The target is a DeoR family transcriptional regulator from Prevotella.

Target sequence: MGNFNERQAQIIKLFADEPTAMVTIKDLEVKFGVSPTTAKSDIIGLLGENIVSEISLNKVKRAYIKGDGLDELLSKA

Starting nanobody, numbered sequentially along the chain: QVQLQESGGGLVQPGGSLRLSCAASGFTFSKYNMYWVRQAPEKGLEWVSTIIAYGDHVYYKDSVKGRFTVSRDNAKNTLYLQMNSLKPEDAAQYYCAKGRGPYREGAYRGQGTQVTVSS

The two are predicted to dock like this:
Amino acid sequence: MGNFNERQAQIIKLFADEPTAMVTIKDLEVKFGVSPTTAKSDIIGLLGENIVSEISLNKVKRAYIKGDGLDELLSKA
Amino acid sequence: QVQLQESGGGLVQPGGSLRLSCAASGFTFSKYNMYWVRQAPEKGLEWVSTIIAYGDHVYYKDSVKGRFTVSRDNAKNTLYLQMNSLKPEDAAQYYCAKGRGPYREGAYRGQGTQVTVSS
């Protein structure tokens, strides 16, 4: 647990700095210059740790927001 | 023990309004994102809105934006859903939820409150 790659660490920092941020897979693709598959893999790891939460804006569009586990993670660091 | 209790549902005509409440206990309410979800027979469980911990920022499903308003009162451990301009497609059992997300393992939900919209 807590073994995050550089992109995941930046996502953690983004939500720590901006708790009301909302990001999509496309936002992460653009931010990091990676494929959709890579961006999705990064976010899945964070979902599994409850660092981010997934919401469904509509039937096909997903977005990711701060998860309840983020504050606990930061307090341990 | 985490407990959530929804109330305020009922029968309303199209275009009408209802205000739902969710009384929370057994956890530090202000520390958690809270969710409204609903379940209608043919759609399964559907996310409606999320309000962020410590703040009052709210995300809404597109189809309810502008008609529904979520608020929380952290001093009273209560979550609210004001529903205006109700439509037949809004009819559902409404639940508030705490946890990792509206669809994820480990989420806590109450028993729900029924909203019925008919002429």

All structures and effects described here are computed, not measured in experiments.

Problem. What follows from changing N to A at position 33, in the nanobody's CDR1?

Solution. Predicted affinity is far lower, so the starting design remains the parent. Binder N33 hydrogen-bonds to the backbone of target K66 and, through its own backbone, to target D68. The variant has no reliable bound model, plausibly because alanine lacks the amide that reaches K66.

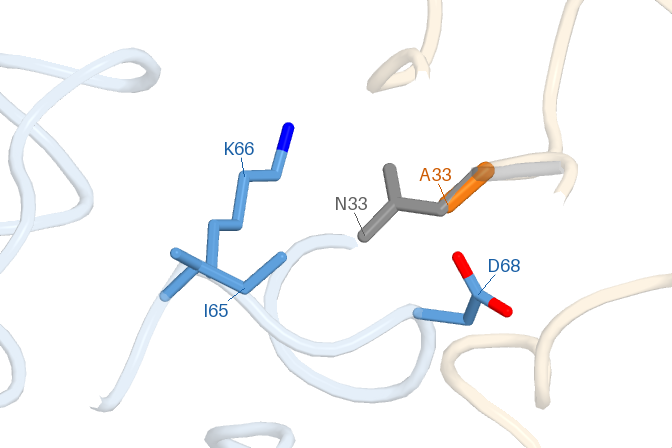
N to A at position 33, overlaid on the parent's pose, with the old side chain gray, the new one orange and target I65, K66 and D68 blue. Only one of the repeated predictions is pictured each time, with dashes for its possible hydrogen bonds; some don't hold up in repeat predictions, and the text doesn't count them.

Problem. How does Y to F at position 103, in CDR3, fare?

Solution. Predicted binding is greatly improved, and this variant becomes the parent. Binder Y103 only grazes target S56, and phenylalanine, lacking the hydroxyl, makes no lasting contact. Elsewhere, binder Y54 now rests against target P19 and T20. The benefit may be indirect, since contacts at position 103 do not explain it.

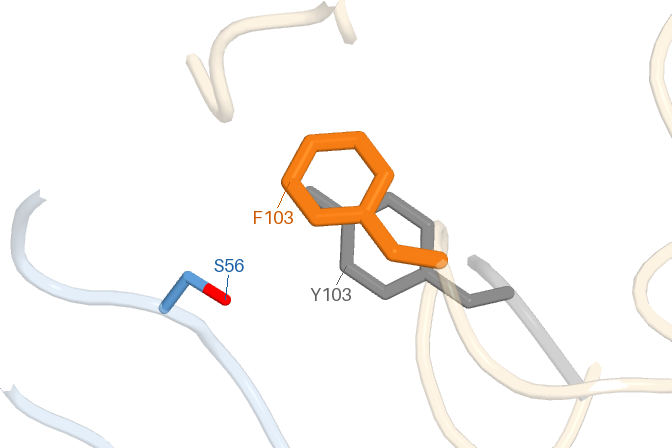
Y to F at position 103, with target S56.

Problem. One variant combines N to S at position 33 with two CDR2 changes, Y to M at 54 and H to Q at 57. What happens?

Solution. Predicted affinity decreases sharply. In the parent, N33 bonds to target K66 and D68, Y54 lies against target P19 and T20, and H57 also meets T20. The variant cannot be placed with confidence, and no single change can be blamed.

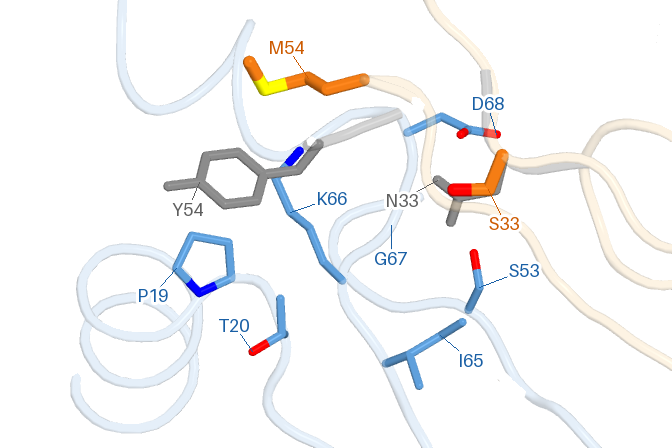
N to S at position 33 and Y to M at 54, on the parent's pose near target P19, T20, K66 and D68.

Problem. What does T to M at position 50, in CDR2, do?

Solution. It is predicted to weaken binding severely. Binder T50 sits against target I65, whereas methionine yields no dependable complex. The longer side chain may not fit there.

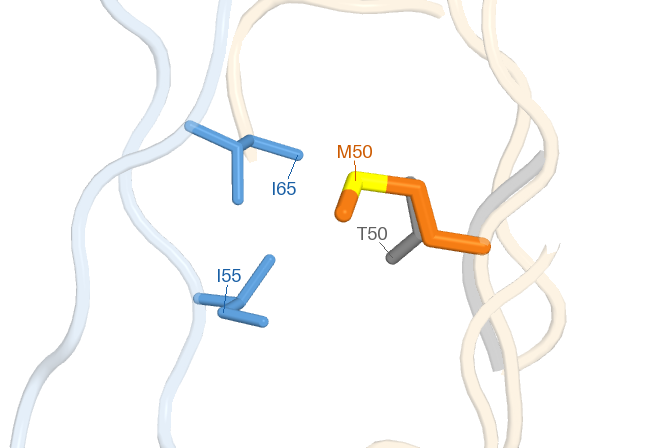
T to M at position 50, on the parent's pose beside target I55 and I65.

Problem. What is the effect of I to N at position 52, in CDR2?

Solution. Predicted binding is greatly reduced. Binder I52 leans on target T20, and with asparagine the docking becomes uncertain. A polar amide is probably a poor substitute for hydrocarbon in this contact.

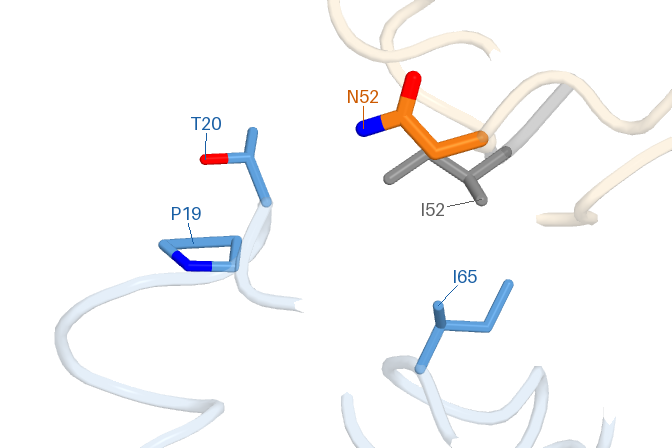
I to N at position 52, with target P19, T20 and I65.

Problem. And what of I to L at position 52?

Solution. Predicted affinity is higher, and L52 is carried forward. Both residues touch target T20, so the partner alone does not explain the gain. Leucine is similarly hydrophobic but branches farther from the backbone, which may fit this surface better.

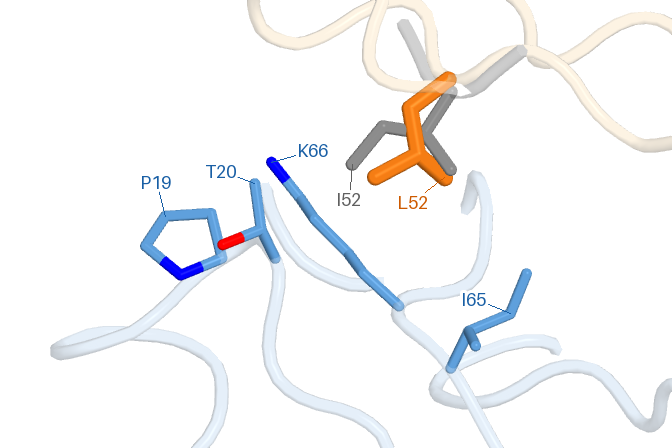
I to L at position 52, with target P19, T20, I65 and K66.

Problem. How does Y to D at position 59, in CDR2, compare with the parent?

Solution. Predicted affinity is much lower. Binder Y59 hydrogen-bonds to the backbone of target T20 and A21 and nestles against target M22, I55 and I65. Aspartate gives no trustworthy pose. Short and charged, it presumably can neither cover that hydrophobic patch nor reach the backbone.

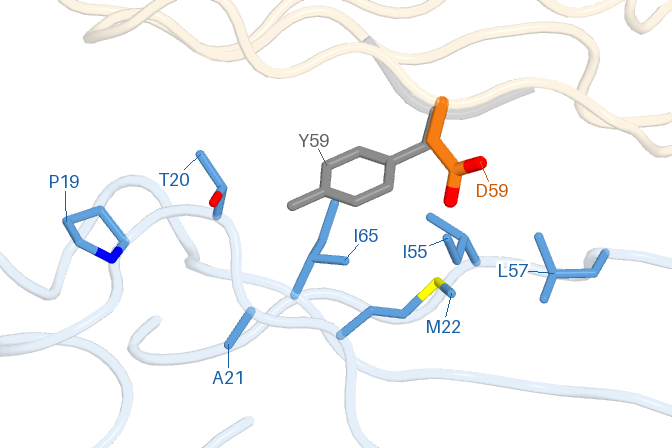
Y to D at position 59, on the parent's pose among target T20, A21, M22, I55 and I65.

Problem. What results from changing all three CDRs, with Y to K at position 32, H to T at 57 and R to F at 100?

Solution. Predicted binding is strongly reduced. Binder position 32 trades packing against target D68 for a salt bridge with target E72, position 57 keeps target T20, and position 100 shifts its faint contact from target N50 to E54. Binder D62, P102 and F103 gain contacts with target N58, E54 and L47, respectively. These new partners suggest a shifted, less favorable fit, though the responsible change is not isolated.

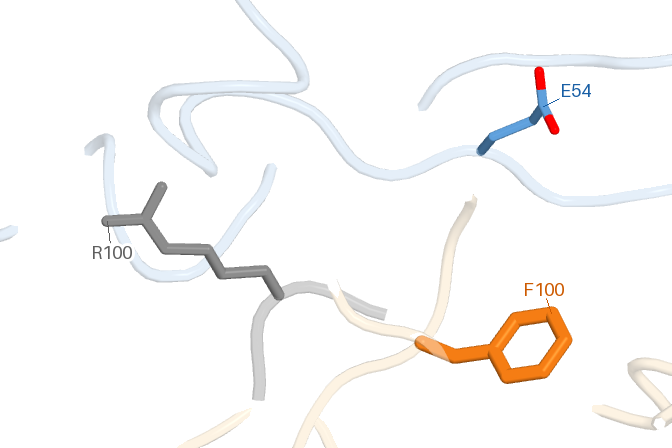
R to F at position 100 near target E54, with the parent overlaid on the variant's pose.

Problem. What happens with R to E at position 100, in CDR3?

Solution. Predicted affinity decreases steeply. Binder R100 merely brushes target N50, yet the variant has no convincing bound arrangement. The charge reversal may matter, but so light a contact does not account for the loss.

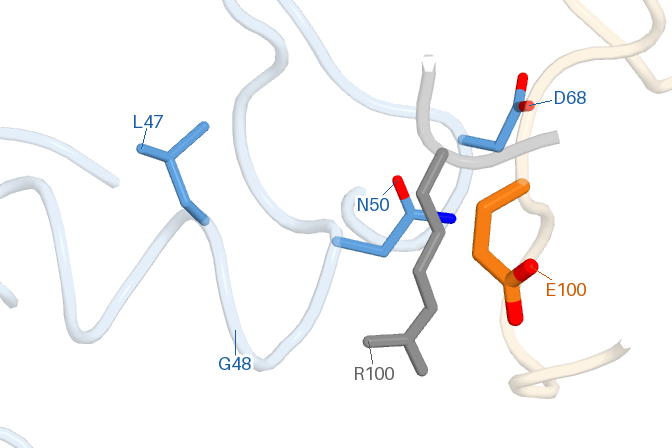
R to E at position 100, on the parent's pose with target L47, G48, N50 and D68.

Problem. How does a variant with N to K at position 33, L to N at 52 and Y to V at 54 fare?

Solution. The combination is predicted to weaken binding greatly. It replaces binder residues that engage target K66, D68, P19 and T20, and no reliable complex emerges. Asparagine at 52 is already unfavorable alone, but each change's share here is unknown.

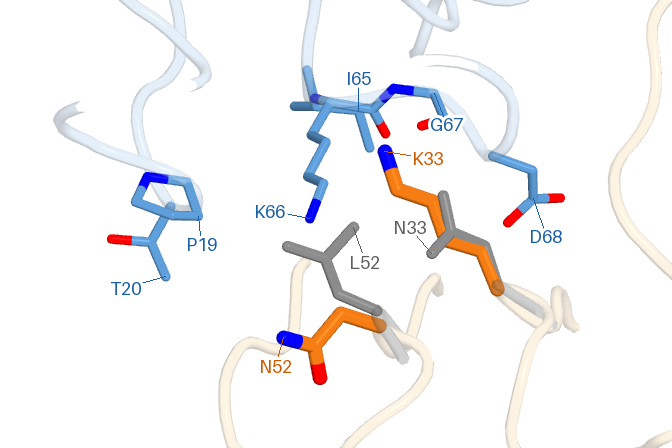
N to K at position 33 and L to N at 52, on the parent's pose near target P19, T20, K66 and D68.

Problem. What does Y to E at position 54, in CDR2, do by itself?

Solution. Predicted affinity is far lower. The ring of binder Y54 covers target P19 and T20, while glutamate leaves the binding mode unresolved. Aromatic rings stack well on proline, and a flexible carboxylate side chain likely cannot stand in.

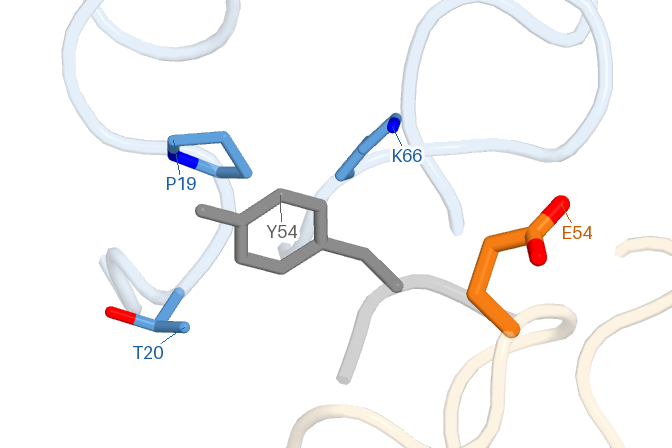
Y to E at position 54, with target P19, T20 and K66.

Problem. What follows from Y to W at position 59?

Solution. Predicted binding is reduced. Tryptophan touches target T20 and keeps the contacts with target M22, I55 and I65, but the hydrogen bonds to the T20 and A21 backbone disappear. Binder N33 also loses its packing against target D68. An aromatic ring seems to do part of the job, with tyrosine's hydroxyl supplying the rest.

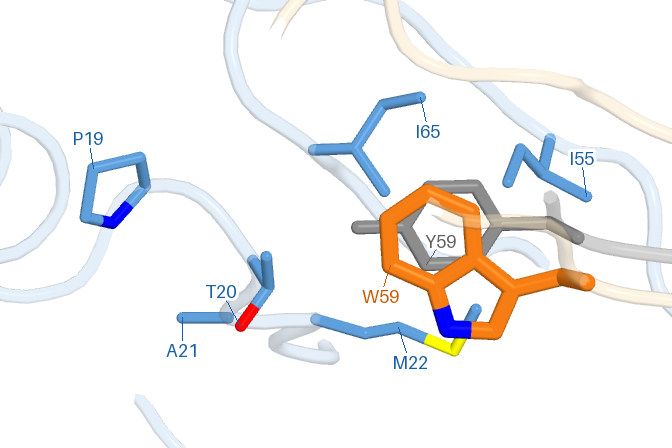
Y to W at position 59, with target T20, A21, M22, I55 and I65.

Problem. How does Y to T at position 54 compare?

Solution. Predicted affinity decreases. The tyrosine's contacts with target P19 and T20 vanish, and threonine forms no stable replacement. It is probably too short to reach that loop, though it costs less than glutamate.

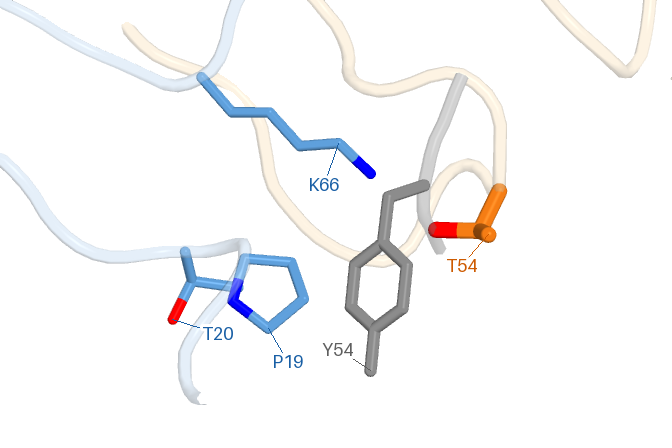
Y to T at position 54, with target P19, T20 and K66.

Problem. What if Y to G at position 54 accompanies two CDR3 changes, G to L at 99 and E to P at 105?

Solution. Predicted binding is heavily reduced. In the parent, Y54 covers target P19 and T20, G99 skims target D68, and E105 has no regular partner. The variant's placement is uncertain. Losing the ring is a plausible contributor, but added bulk or stiffness in CDR3 could also count.

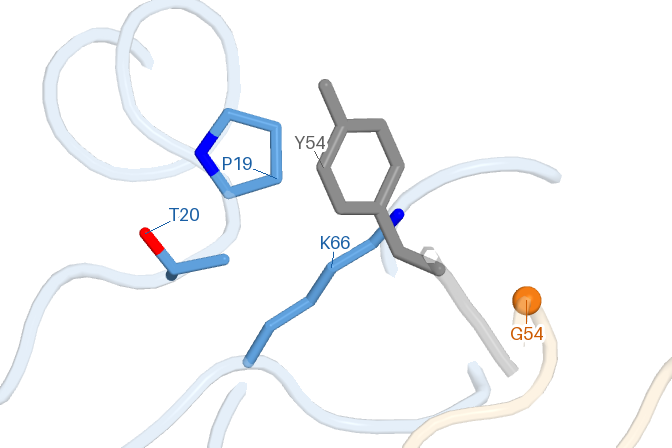
Y to G at position 54, on the parent's pose with target P19, T20 and K66.

Problem. What is the effect of G to H at position 99 alone?

Solution. This change is predicted to weaken binding substantially. Binder G99 hardly meets target D68, and histidine gives no credible docked model. The loop may need glycine's small size or backbone freedom.

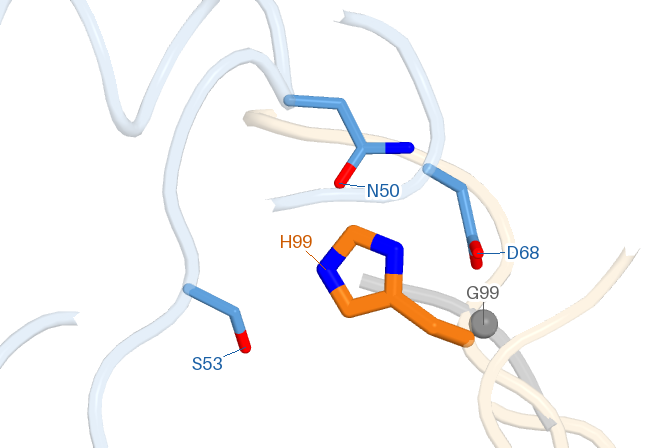
G to H at position 99, on the parent's pose with target N50, S53 and D68.

Problem. What results from Y to H at position 35 in CDR1, V to A at 58 in CDR2 and F to Y at 103 in CDR3?

Solution. Predicted affinity increases, and all three changes enter the parent. Binder position 35 gives up a hydrogen bond to target S53, position 58 has no persistent contact before or after, and the restored Y103 hydrogen-bonds to target S56. That bond may help, but phenylalanine is much preferred in the starting background, so tyrosine cannot take the credit alone.

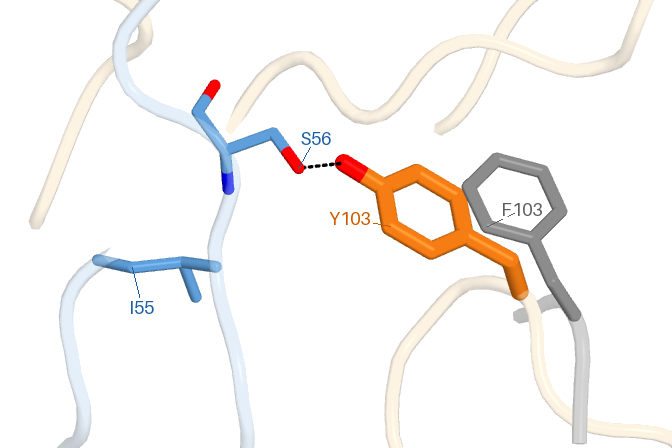
F to Y at position 103, with target I55 and S56.

Problem. In this parent, what does L to I at position 52 do?

Solution. Predicted affinity is much lower. Binder L52 sits against target T20, whereas isoleucine only grazes target P19 and T20, and binder Y54 loses its hold on both. Leucine may therefore help position the neighboring ring.

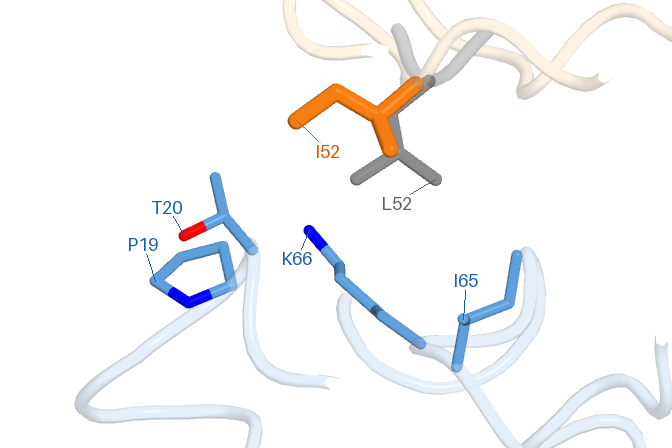
L to I at position 52, with target P19, T20, I65 and K66.

The best design overall differs from the start by Y to H at position 35, I to L at 52 and V to A at 58. Its predicted affinity is far higher, and its interface is modelled with confidence.

Its sequence: QVQLQESGGGLVQPGGSLRLSCAASGFTFSKYNMHWVRQAPEKGLEWVSTILAYGDHAYYKDSVKGRFTVSRDNAKNTLYLQMNSLKPEDAAQYYCAKGRGPYREGAYRGQGTQVTVSS

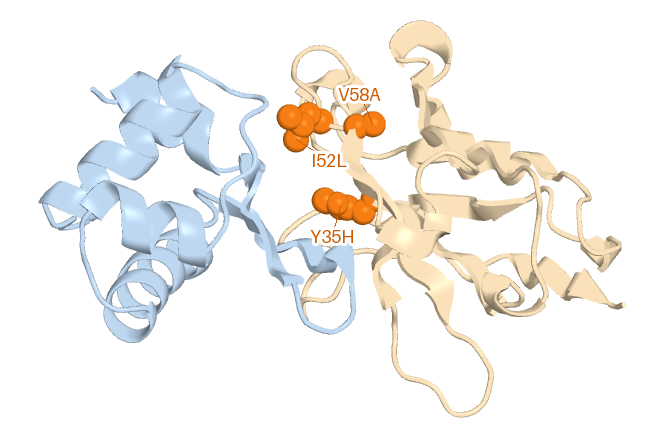
The final complex, with the target pale blue, the binder pale orange and side chains that differ from the start as orange spheres.

The predictions favor a binder whose CDR2 covers the target's P19 to M22 loop, with leucine at 52, a tyrosine ring at 54 and H57 alongside. Position 59 is best as tyrosine, which both bonds to the backbone of target T20 and covers target M22, I55 and I65. In CDR1, Y32 meets target D68, and asparagine at 33 bonds to target K66 and D68. Binder W47, D62 and Y103 line the target strand from I55 to N58, although the choice of tyrosine or phenylalanine at 103 appears to depend on its surroundings.

The predictions also favor keeping binder T50 and G99 small. They argue against acidic residues at 54, 59 or 100, asparagine or isoleucine at 52, and removing the amide at 33 or the ring at 54.